Designing an antibody against a YaeQ family protein

The target is a bacterial protein of the YaeQ family. The site is a surface of strands and adjoining loops, with hydrophobic, polar and acidic side chains. The binder is an antibody Fv.

Target sequence: MALSARICKAELNVIDMDRHYYQQHSLTLAQHPSETDERLMVRLLVFALQASESLTFTKGLSTDDEPDLWQKSLSDDIELWIELGLPSEKRLKKASGRSQQVIVYTYGSGSAEMWWKQMEAPLARFKNISVFHIDTETTEALSKLVQRNMDVQISLQDGEVTWDSGEKNLSFTPEKLR

Starting design: VH: QVQLVQSGAEVKKPGSSVKVSCKASGGTFSDYFVSWVRQAPGQGLEWMGWILPIQQMPNYAQKFQGRVIITADESSNTAYMELNSLKSEDTAVYYCAKDGRRPGPNGKYKLLLVEDIWGQGTMVTVSS VL: DIVLTQTPLSLPVSLGDQASISCRSSQSLLTSKGTNKLHWYLQKPGQSPKLLIYKASNRFSGVPDRFSGSGSGTDFTLKISRVEAEDLGVYFCSQNLSIFRITFGAGTKLELK

The two are predicted to dock like this:
């Protein structure tokens, strides 16, 4: 069966008081047939958390050679490589060598906890890798908010994130593991 | 010390519009949030929205969405609130307010987003 | 929207009395970082509101130490240890847990008996 991507559009208003970043983003998200609604919304959330004028989504699940999101300099150097989910040590070693900064956003419960227990020691030698975790309660709530056209207001202050999409709002703090 | 000075009182007919100005003197408010809050006679305070003038980014309370337009002019240090399709229940004192600037742990400023300097208020009376 | 319920709506006092004003929120204002997004204002007769207390318990610059804020989550209290004439007016609580949905309590009028 030939499956096509689902196209979602998001108007994202980022009010990041921790970084002093204030920008509207009009985003088109192609949801790969194997991408869950949860992962799609984690992708959107992480875009907002790390937003910049040059942050972009990549081909993501369509290729092994790219992160989920990255930020490149004008000279095509990878300034920021963002992984979602539970990447292998081998993949992170490669990303660390290719990029100025690597960030991992884990989500989910048991699998993510097991992954971190296994990865904490091996990753200690990489000075340019940060790891965050987004709790299951948050990612499950976000997955229920998927729509073809989304209007999202997001604020960050003192590490606390507020997500507001009209009828629903969420407040949470991504946990920094490393 | 920054002071916020608002335009004078207005009397309006139902269905018309009003535009209230709020000028900062003794400083600038470009990188502060500027909120608009109203108070009907004998009533409490009602938040209408805010703007971040440096980014020209307004945000509106749902009750006023579609009727309120909040703008700012950085060159004149003036913010504006326009309320359209006026009704008698829009009779109120309209205040502008700005948040205080606070340094962050990394030397970066963190806004409190609590209104610490208020204008004197502008009475808008809507009557036929 | 988050509803803030203040009690009492009117508080008659004599000068020198201790006064206590309650603000109850329809949902918790405590963030996962331990910050309460609840603030107190005083509006004196004929004046604009003035910030007194921010983040539940922090006195704003220039506010006398007879004012204190306490509470967490859904229940908050403003106390005045010895009421002075300049303390008379209407006290409002406000919340900005989401900066996109700011709300105020209905107010508590502190007035002479």

Every structure and binding effect described here is computed rather than measured. Residues are numbered sequentially along each chain, not by an antibody scheme. Each step edits the working design, the best one so far.

1. What does heavy-chain F33Y + light-chain I99F do, when Phe33 rests on target Ile15, and Ile99 on target Ile15, Met17 and Ser155? The pair is predicted to be very harmful and is dropped. Heavy-chain Tyr33 has no steady contact, and light-chain Phe99 reaches only target Met17. Both lose target Ile15, which suggests that the added hydroxyl, the added bulk or both fit this hydrophobic patch poorly.

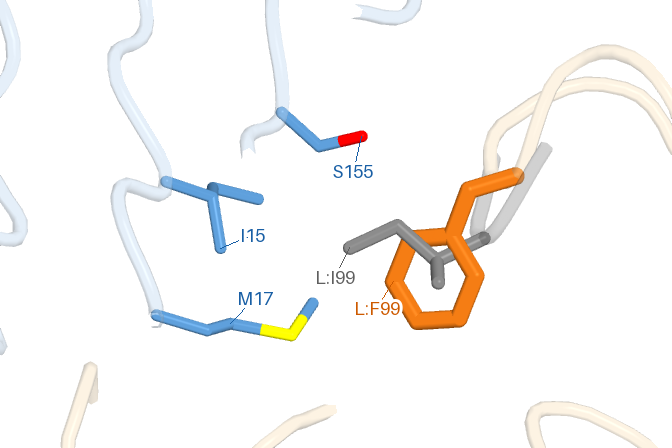
Light-chain I99F beside target Ile15, Met17 and Ser155, with the old side chain gray, the new one orange and target residues blue. These views use one predicted model apiece and draw its polar contacts as dashes; the text follows the consensus of the predictions, so the two can differ.

2. How does light-chain S32L + R101Q fare? Ser32 hydrogen-bonds to target Glu160 and Thr173, while Arg101 forms a salt bridge with target Asp164 and bonds to the backbone of target Gly166. Predicted affinity falls, so the working design stands. Light-chain Leu32 lies against target Phe172, and light-chain Gln101 only grazes the arginine's partners. Lost polar bonds at either position could explain the fall.

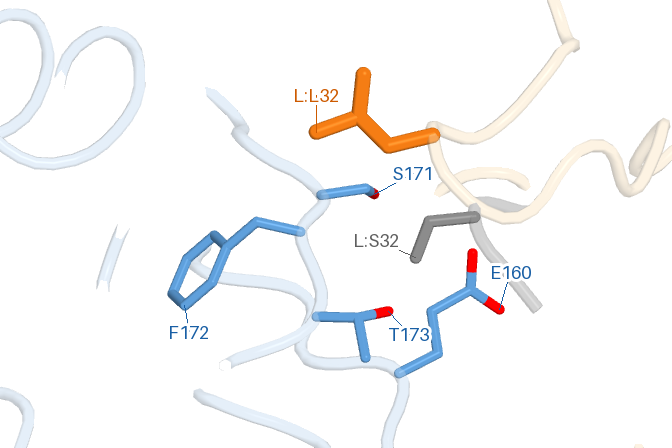
Light-chain S32L with target Glu160, Ser171, Phe172 and Thr173.

3. What follows from heavy-chain M57L + light-chain T31S, where Met57 touches target Ile15, Tyr22 and Gln23, and Thr31 touches target Glu160? The calculation favors the pair, and both edits are carried forward. Heavy-chain Leu57 shifts to target Asn13, and light-chain Ser31 hydrogen-bonds to target Glu160, as does the backbone of light-chain Lys33. Heavy-chain Arg102 gains a salt bridge with target Asp158. Better pairing with these acids may outweigh the lost packing.

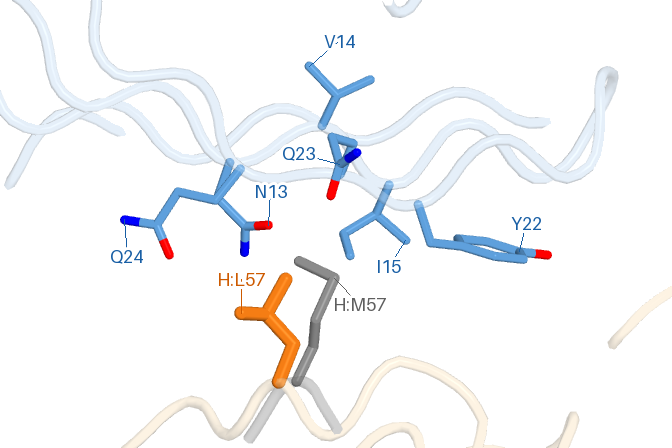
Heavy-chain M57L among target Asn13, Ile15, Tyr22 and Gln23.

4. Does heavy-chain F29L + light-chain S32T matter? Phe29 has no steady target contact, whereas Ser32 bonds to target Glu160 and Thr173 and touches target Phe172. The edits are predicted to be harmless but bring no gain, and are not kept. Heavy-chain Leu29 also lacks a steady contact. Light-chain Thr32 keeps all three partners, probably because it retains a hydroxyl.

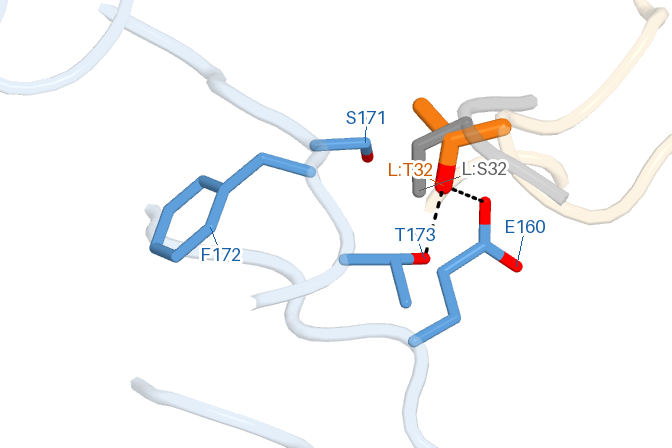
Light-chain S32T with target Glu160, Ser171, Phe172 and Thr173.

5. What about heavy-chain F33D + L52N + L113M? Phe33 covers target Ile15 and Met17, Leu52 meets target Tyr22, and Leu113 meets target Met17. The set is predicted to be severely damaging and is discarded. The antibody cannot be placed reliably, so there are no new contacts to read. Putting a charge and an amide against hydrophobic side chains is a plausible cause.

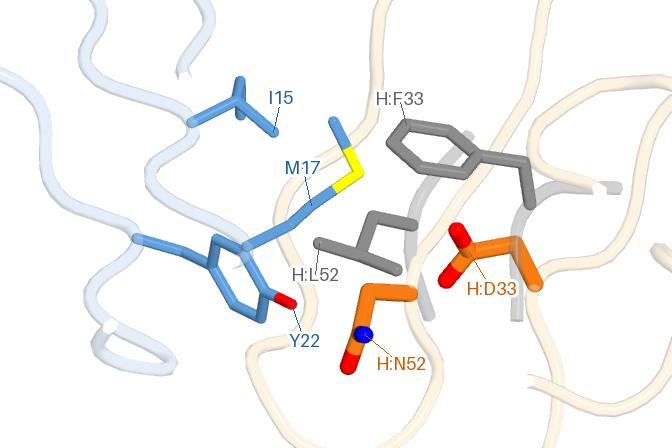
Heavy-chain F33D + L52N with target Ile15, Met17 and Tyr22.

6. Where does heavy-chain L57I + light-chain S32L lead, with Leu57 against target Asn13 and Ser32 bonded to target Glu160 and Thr173? It is disfavored by the calculation and set aside. Heavy-chain Ile57 moves to target Gln24. Light-chain Leu32 keeps the backbone bond to target Glu160 and touches target Ser171 and Phe172, but its side chain cannot hydrogen-bond. As in step 2, packing seems a poor substitute for the hydroxyl.

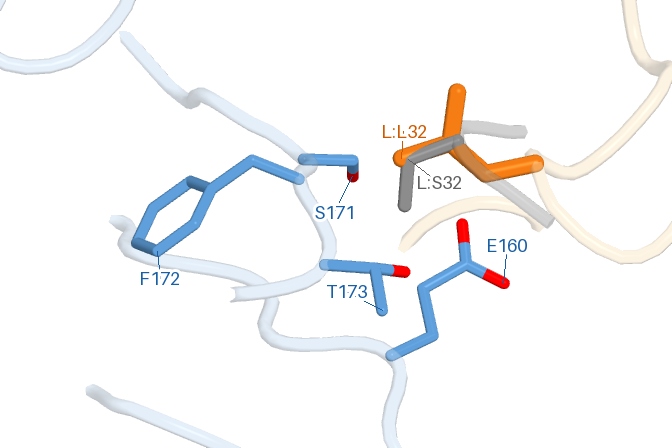
Light-chain S32L beside target Glu160, Ser171, Phe172 and Thr173.

7. What happens with heavy-chain Q55V + K110R + light-chain F100N? Gln55 touches and bonds to target Tyr22, Lys110 pairs with target Asp18 and Asp158, and Phe100 spans target Ile15, Gln153, Ile154, Ser155 and Asp164. Predicted affinity falls sharply, and nothing is kept. Heavy-chain Val55 keeps the packing without the bond, and heavy-chain Arg110 keeps both salt bridges. Light-chain Asn100 bonds to target Gln153 and Asp164 but gives up the ring's broad contact, the likeliest cost, though it is not tested alone.

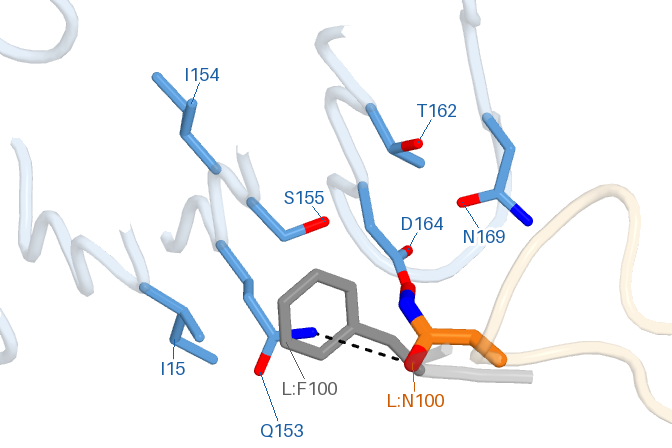
Light-chain F100N among target Ile15, Gln153, Ile154, Ser155 and Asp164.

8. How does the interface respond to heavy-chain L111V + L113S + light-chain I99L? Both leucines touch target Met17, the Leu111 backbone bonds to target Gln157, and Ile99 touches target Ser155. The set is predicted to be tolerated, without advantage, so the working design stays. Heavy-chain Val111 keeps both contacts, heavy-chain Ser113 bonds to target Gln157, and light-chain Leu99 reaches target Met17. The exchanges appear to balance.

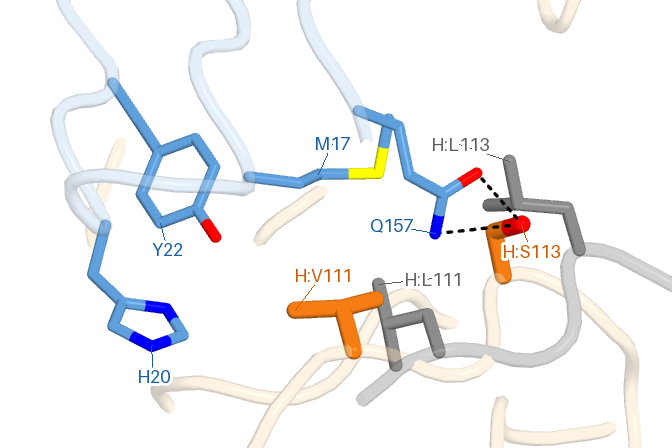
Heavy-chain L111V + L113S with target Met17, His20, Tyr22 and Gln157.

9. What comes of heavy-chain L111I + light-chain S32T + S98N? Leu111 contacts target Met17 and Gln157, Ser32 bonds to target Glu160 and Thr173, and Ser98 bonds to target Asp164. Together the edits are predicted to be advantageous, and they join the working design. Those contacts persist, while heavy-chain Ile111 adds target His20 and light-chain Asn98 adds target Thr162. Heavy-chain Leu57 now reaches target Tyr22 and Gln23, and light-chain Ile99 regains target Ile15. The added packing probably outweighs a few contacts lost elsewhere.

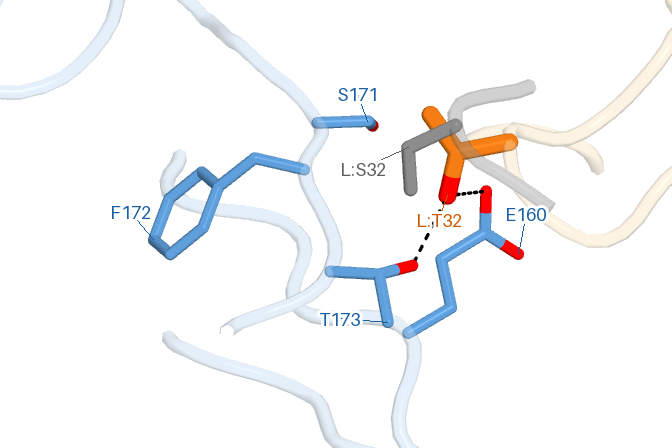
Light-chain S32T beside target Glu160, Ser171, Phe172 and Thr173.

10. What is the effect of heavy-chain L52V + Q55A + Y109P, when Leu52 and Gln55 lie against target Tyr22 and Tyr109 only brushes target His20? Predicted affinity rises, and all three edits are adopted. Heavy-chain Val52 and Ala55 still meet target Tyr22, heavy-chain Pro109 remains marginal, and heavy-chain Asp31 gains a hydrogen bond to target His20. Smaller side chains or a stiffer loop may improve the fit, but the contacts explain little.

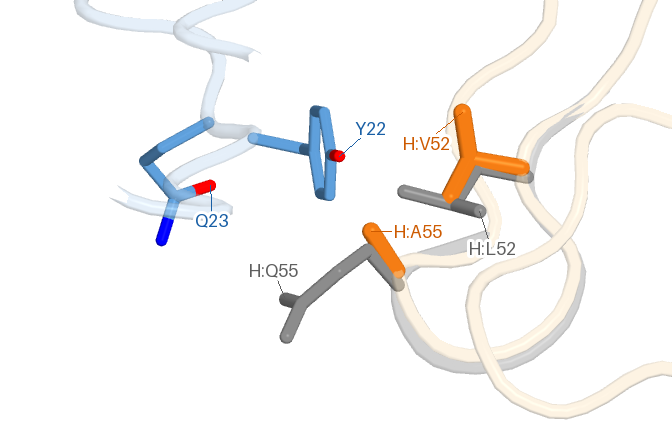
Heavy-chain L52V + Q55A with target Tyr22 and Gln23.

11. How does heavy-chain D31N + N59M + light-chain F100Y compare? Asp31 bonds to target His20, Asn59 skims target Gln153, and Phe100 covers target Ile15 and Gln153 through Ser155. The combination is predicted to be harmful and is left behind. Heavy-chain Asn31 loses its contact, while heavy-chain Met59 settles against target Gln153. Light-chain Tyr100 keeps the ring's packing and adds bonds to target Asn13 and Ile154. The lost histidine bond, or the cost of burying a hydroxyl, may outweigh these gains.

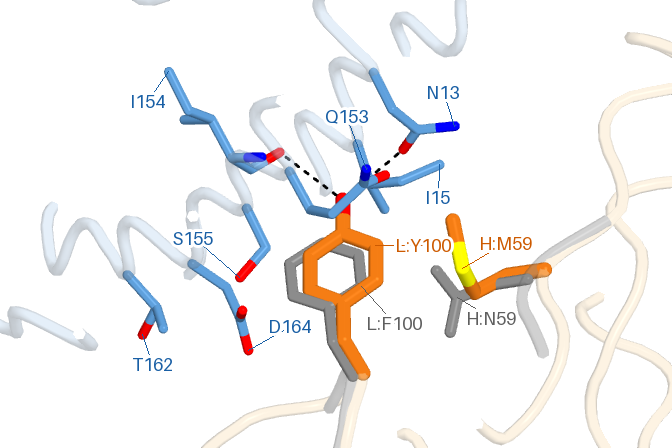
Heavy-chain N59M + light-chain F100Y among target Asn13, Ile15, Gln153, Ile154 and Ser155.

12. What does heavy-chain F33Y + K110E + light-chain S31F bring? Phe33 touches target Ile15, Met17 and Tyr22, Lys110 pairs with target Asp158, and Ser31 now hardly reaches target Glu160. The calculation disfavors the set, leaving the working design unchanged. Light-chain Phe31 gains target Gln157 and Glu160, but heavy-chain Tyr33 keeps only target Met17, and heavy-chain Glu110 has no steady partner. Tyrosine again seems to fit poorly, and glutamate would be expected to repel the target's aspartate.

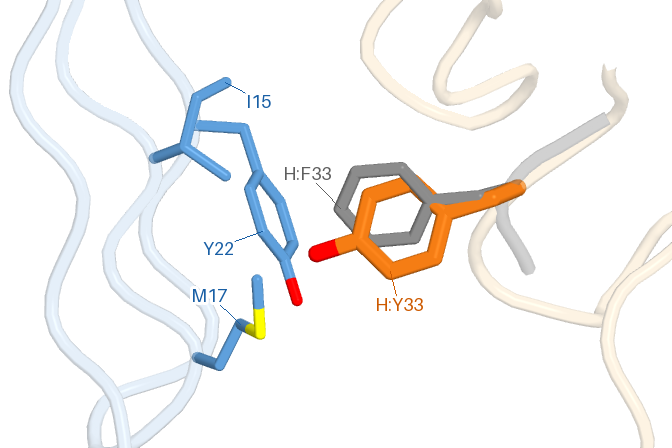
Heavy-chain F33Y with target Ile15, Met17 and Tyr22.

13. Does heavy-chain D31Y + N106D + light-chain K33R shift the balance? Asp31 bonds to target His20, Asn106 has no steady contact, and Lys33 touches target Thr173. Predicted affinity is about the same, and the edits are not adopted. Heavy-chain Tyr31 leans on target His20, and heavy-chain Asp106 remains unengaged. Light-chain Arg33 adds contact with target Glu160 and a bond to the backbone of target Asp158. These positions may be permissive, or their effects may cancel.

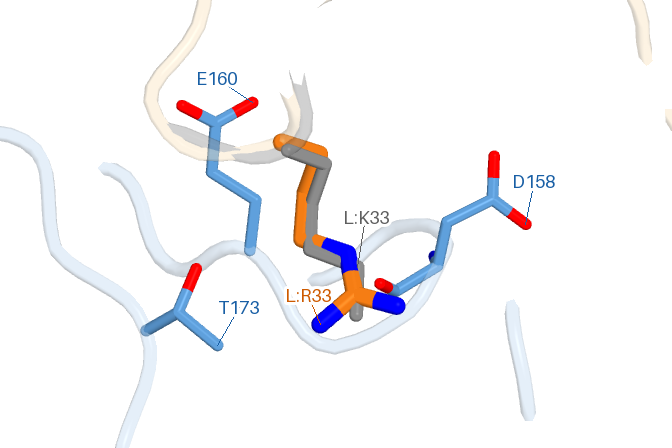
Light-chain K33R with target Asp158, Glu160 and Thr173.

14. What results from heavy-chain K110F + light-chain I99Q + F100L? Lys110 pairs with target Asp158, Ile99 touches target Ile15, Met17 and Ser155, and Phe100 covers target Ile15 and Gln153 through Ser155. The set is strongly disfavored by the calculation and dropped. Heavy-chain Phe110 finds no steady contact, light-chain Gln99 keeps only target Ser155, and light-chain Leu100 keeps target Gln153 and Ser155. Losing the salt bridge along with hydrophobic cover on target Ile15 probably explains the fall.

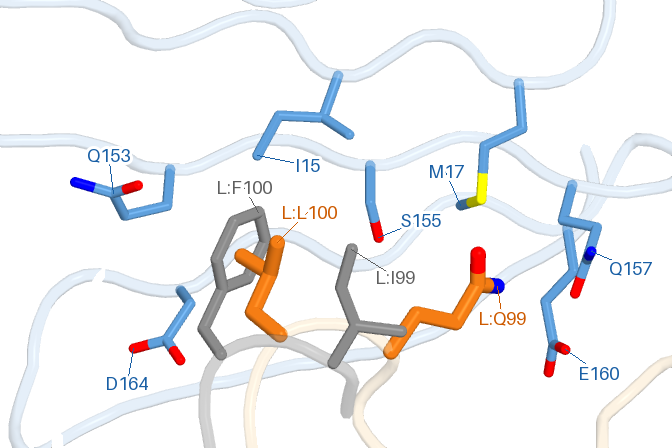
Light-chain I99Q + F100L among target Ile15, Met17, Gln153 and Ser155.

The best design is the one from step 10, and its predicted binding is far better than the start's. It carries heavy-chain L52V + Q55A + M57L + Y109P + L111I and light-chain T31S + S32T + S98N.

Final design: VH: QVQLVQSGAEVKKPGSSVKVSCKASGGTFSDYFVSWVRQAPGQGLEWMGWIVPIAQLPNYAQKFQGRVIITADESSNTAYMELNSLKSEDTAVYYCAKDGRRPGPNGKPKILLVEDIWGQGTMVTVSS VL: DIVLTQTPLSLPVSLGDQASISCRSSQSLLSTKGTNKLHWYLQKPGQSPKLLIYKASNRFSGVPDRFSGSGSGTDFTLKISRVEAEDLGVYFCSQNLNIFRITFGAGTKLELK

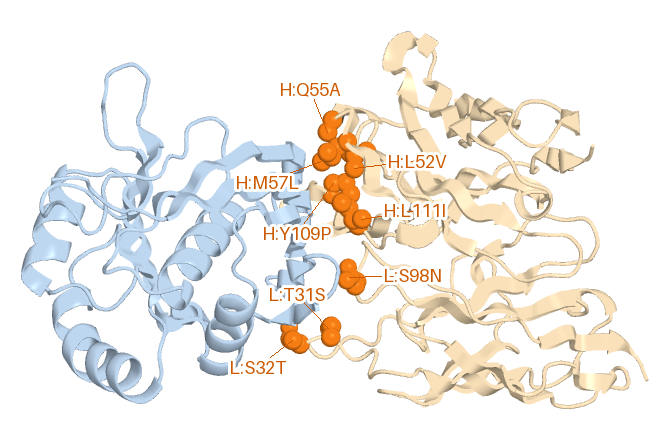
The final complex, with the target pale blue, the binder pale orange and side chains that differ from the start as orange spheres.

What does this target want from a binder? Every step combines edits, so preferences at single positions are inferences. The predictions favor hydrophobic cover over target Ile15, Met17 and Tyr22. It comes from heavy-chain Phe33, Trp50, Leu57 and Ile111 and light-chain Ile99 and Phe100, with small nonpolar side chains sufficing at heavy-chain positions 52 and 55.

Around that patch, they favor partners for the target's acids: heavy-chain Lys110 for Asp158, a small hydroxyl side chain at light-chain position 32 for Glu160, and light-chain Asn98 and Arg101 for Asp164. They disfavor designs that replace either phenylalanine, even with tyrosine, or that put an aromatic or polar residue at light-chain position 99. The same goes for leucine at light-chain position 32 and for removing the positive charge at heavy-chain position 110 or light-chain position 101.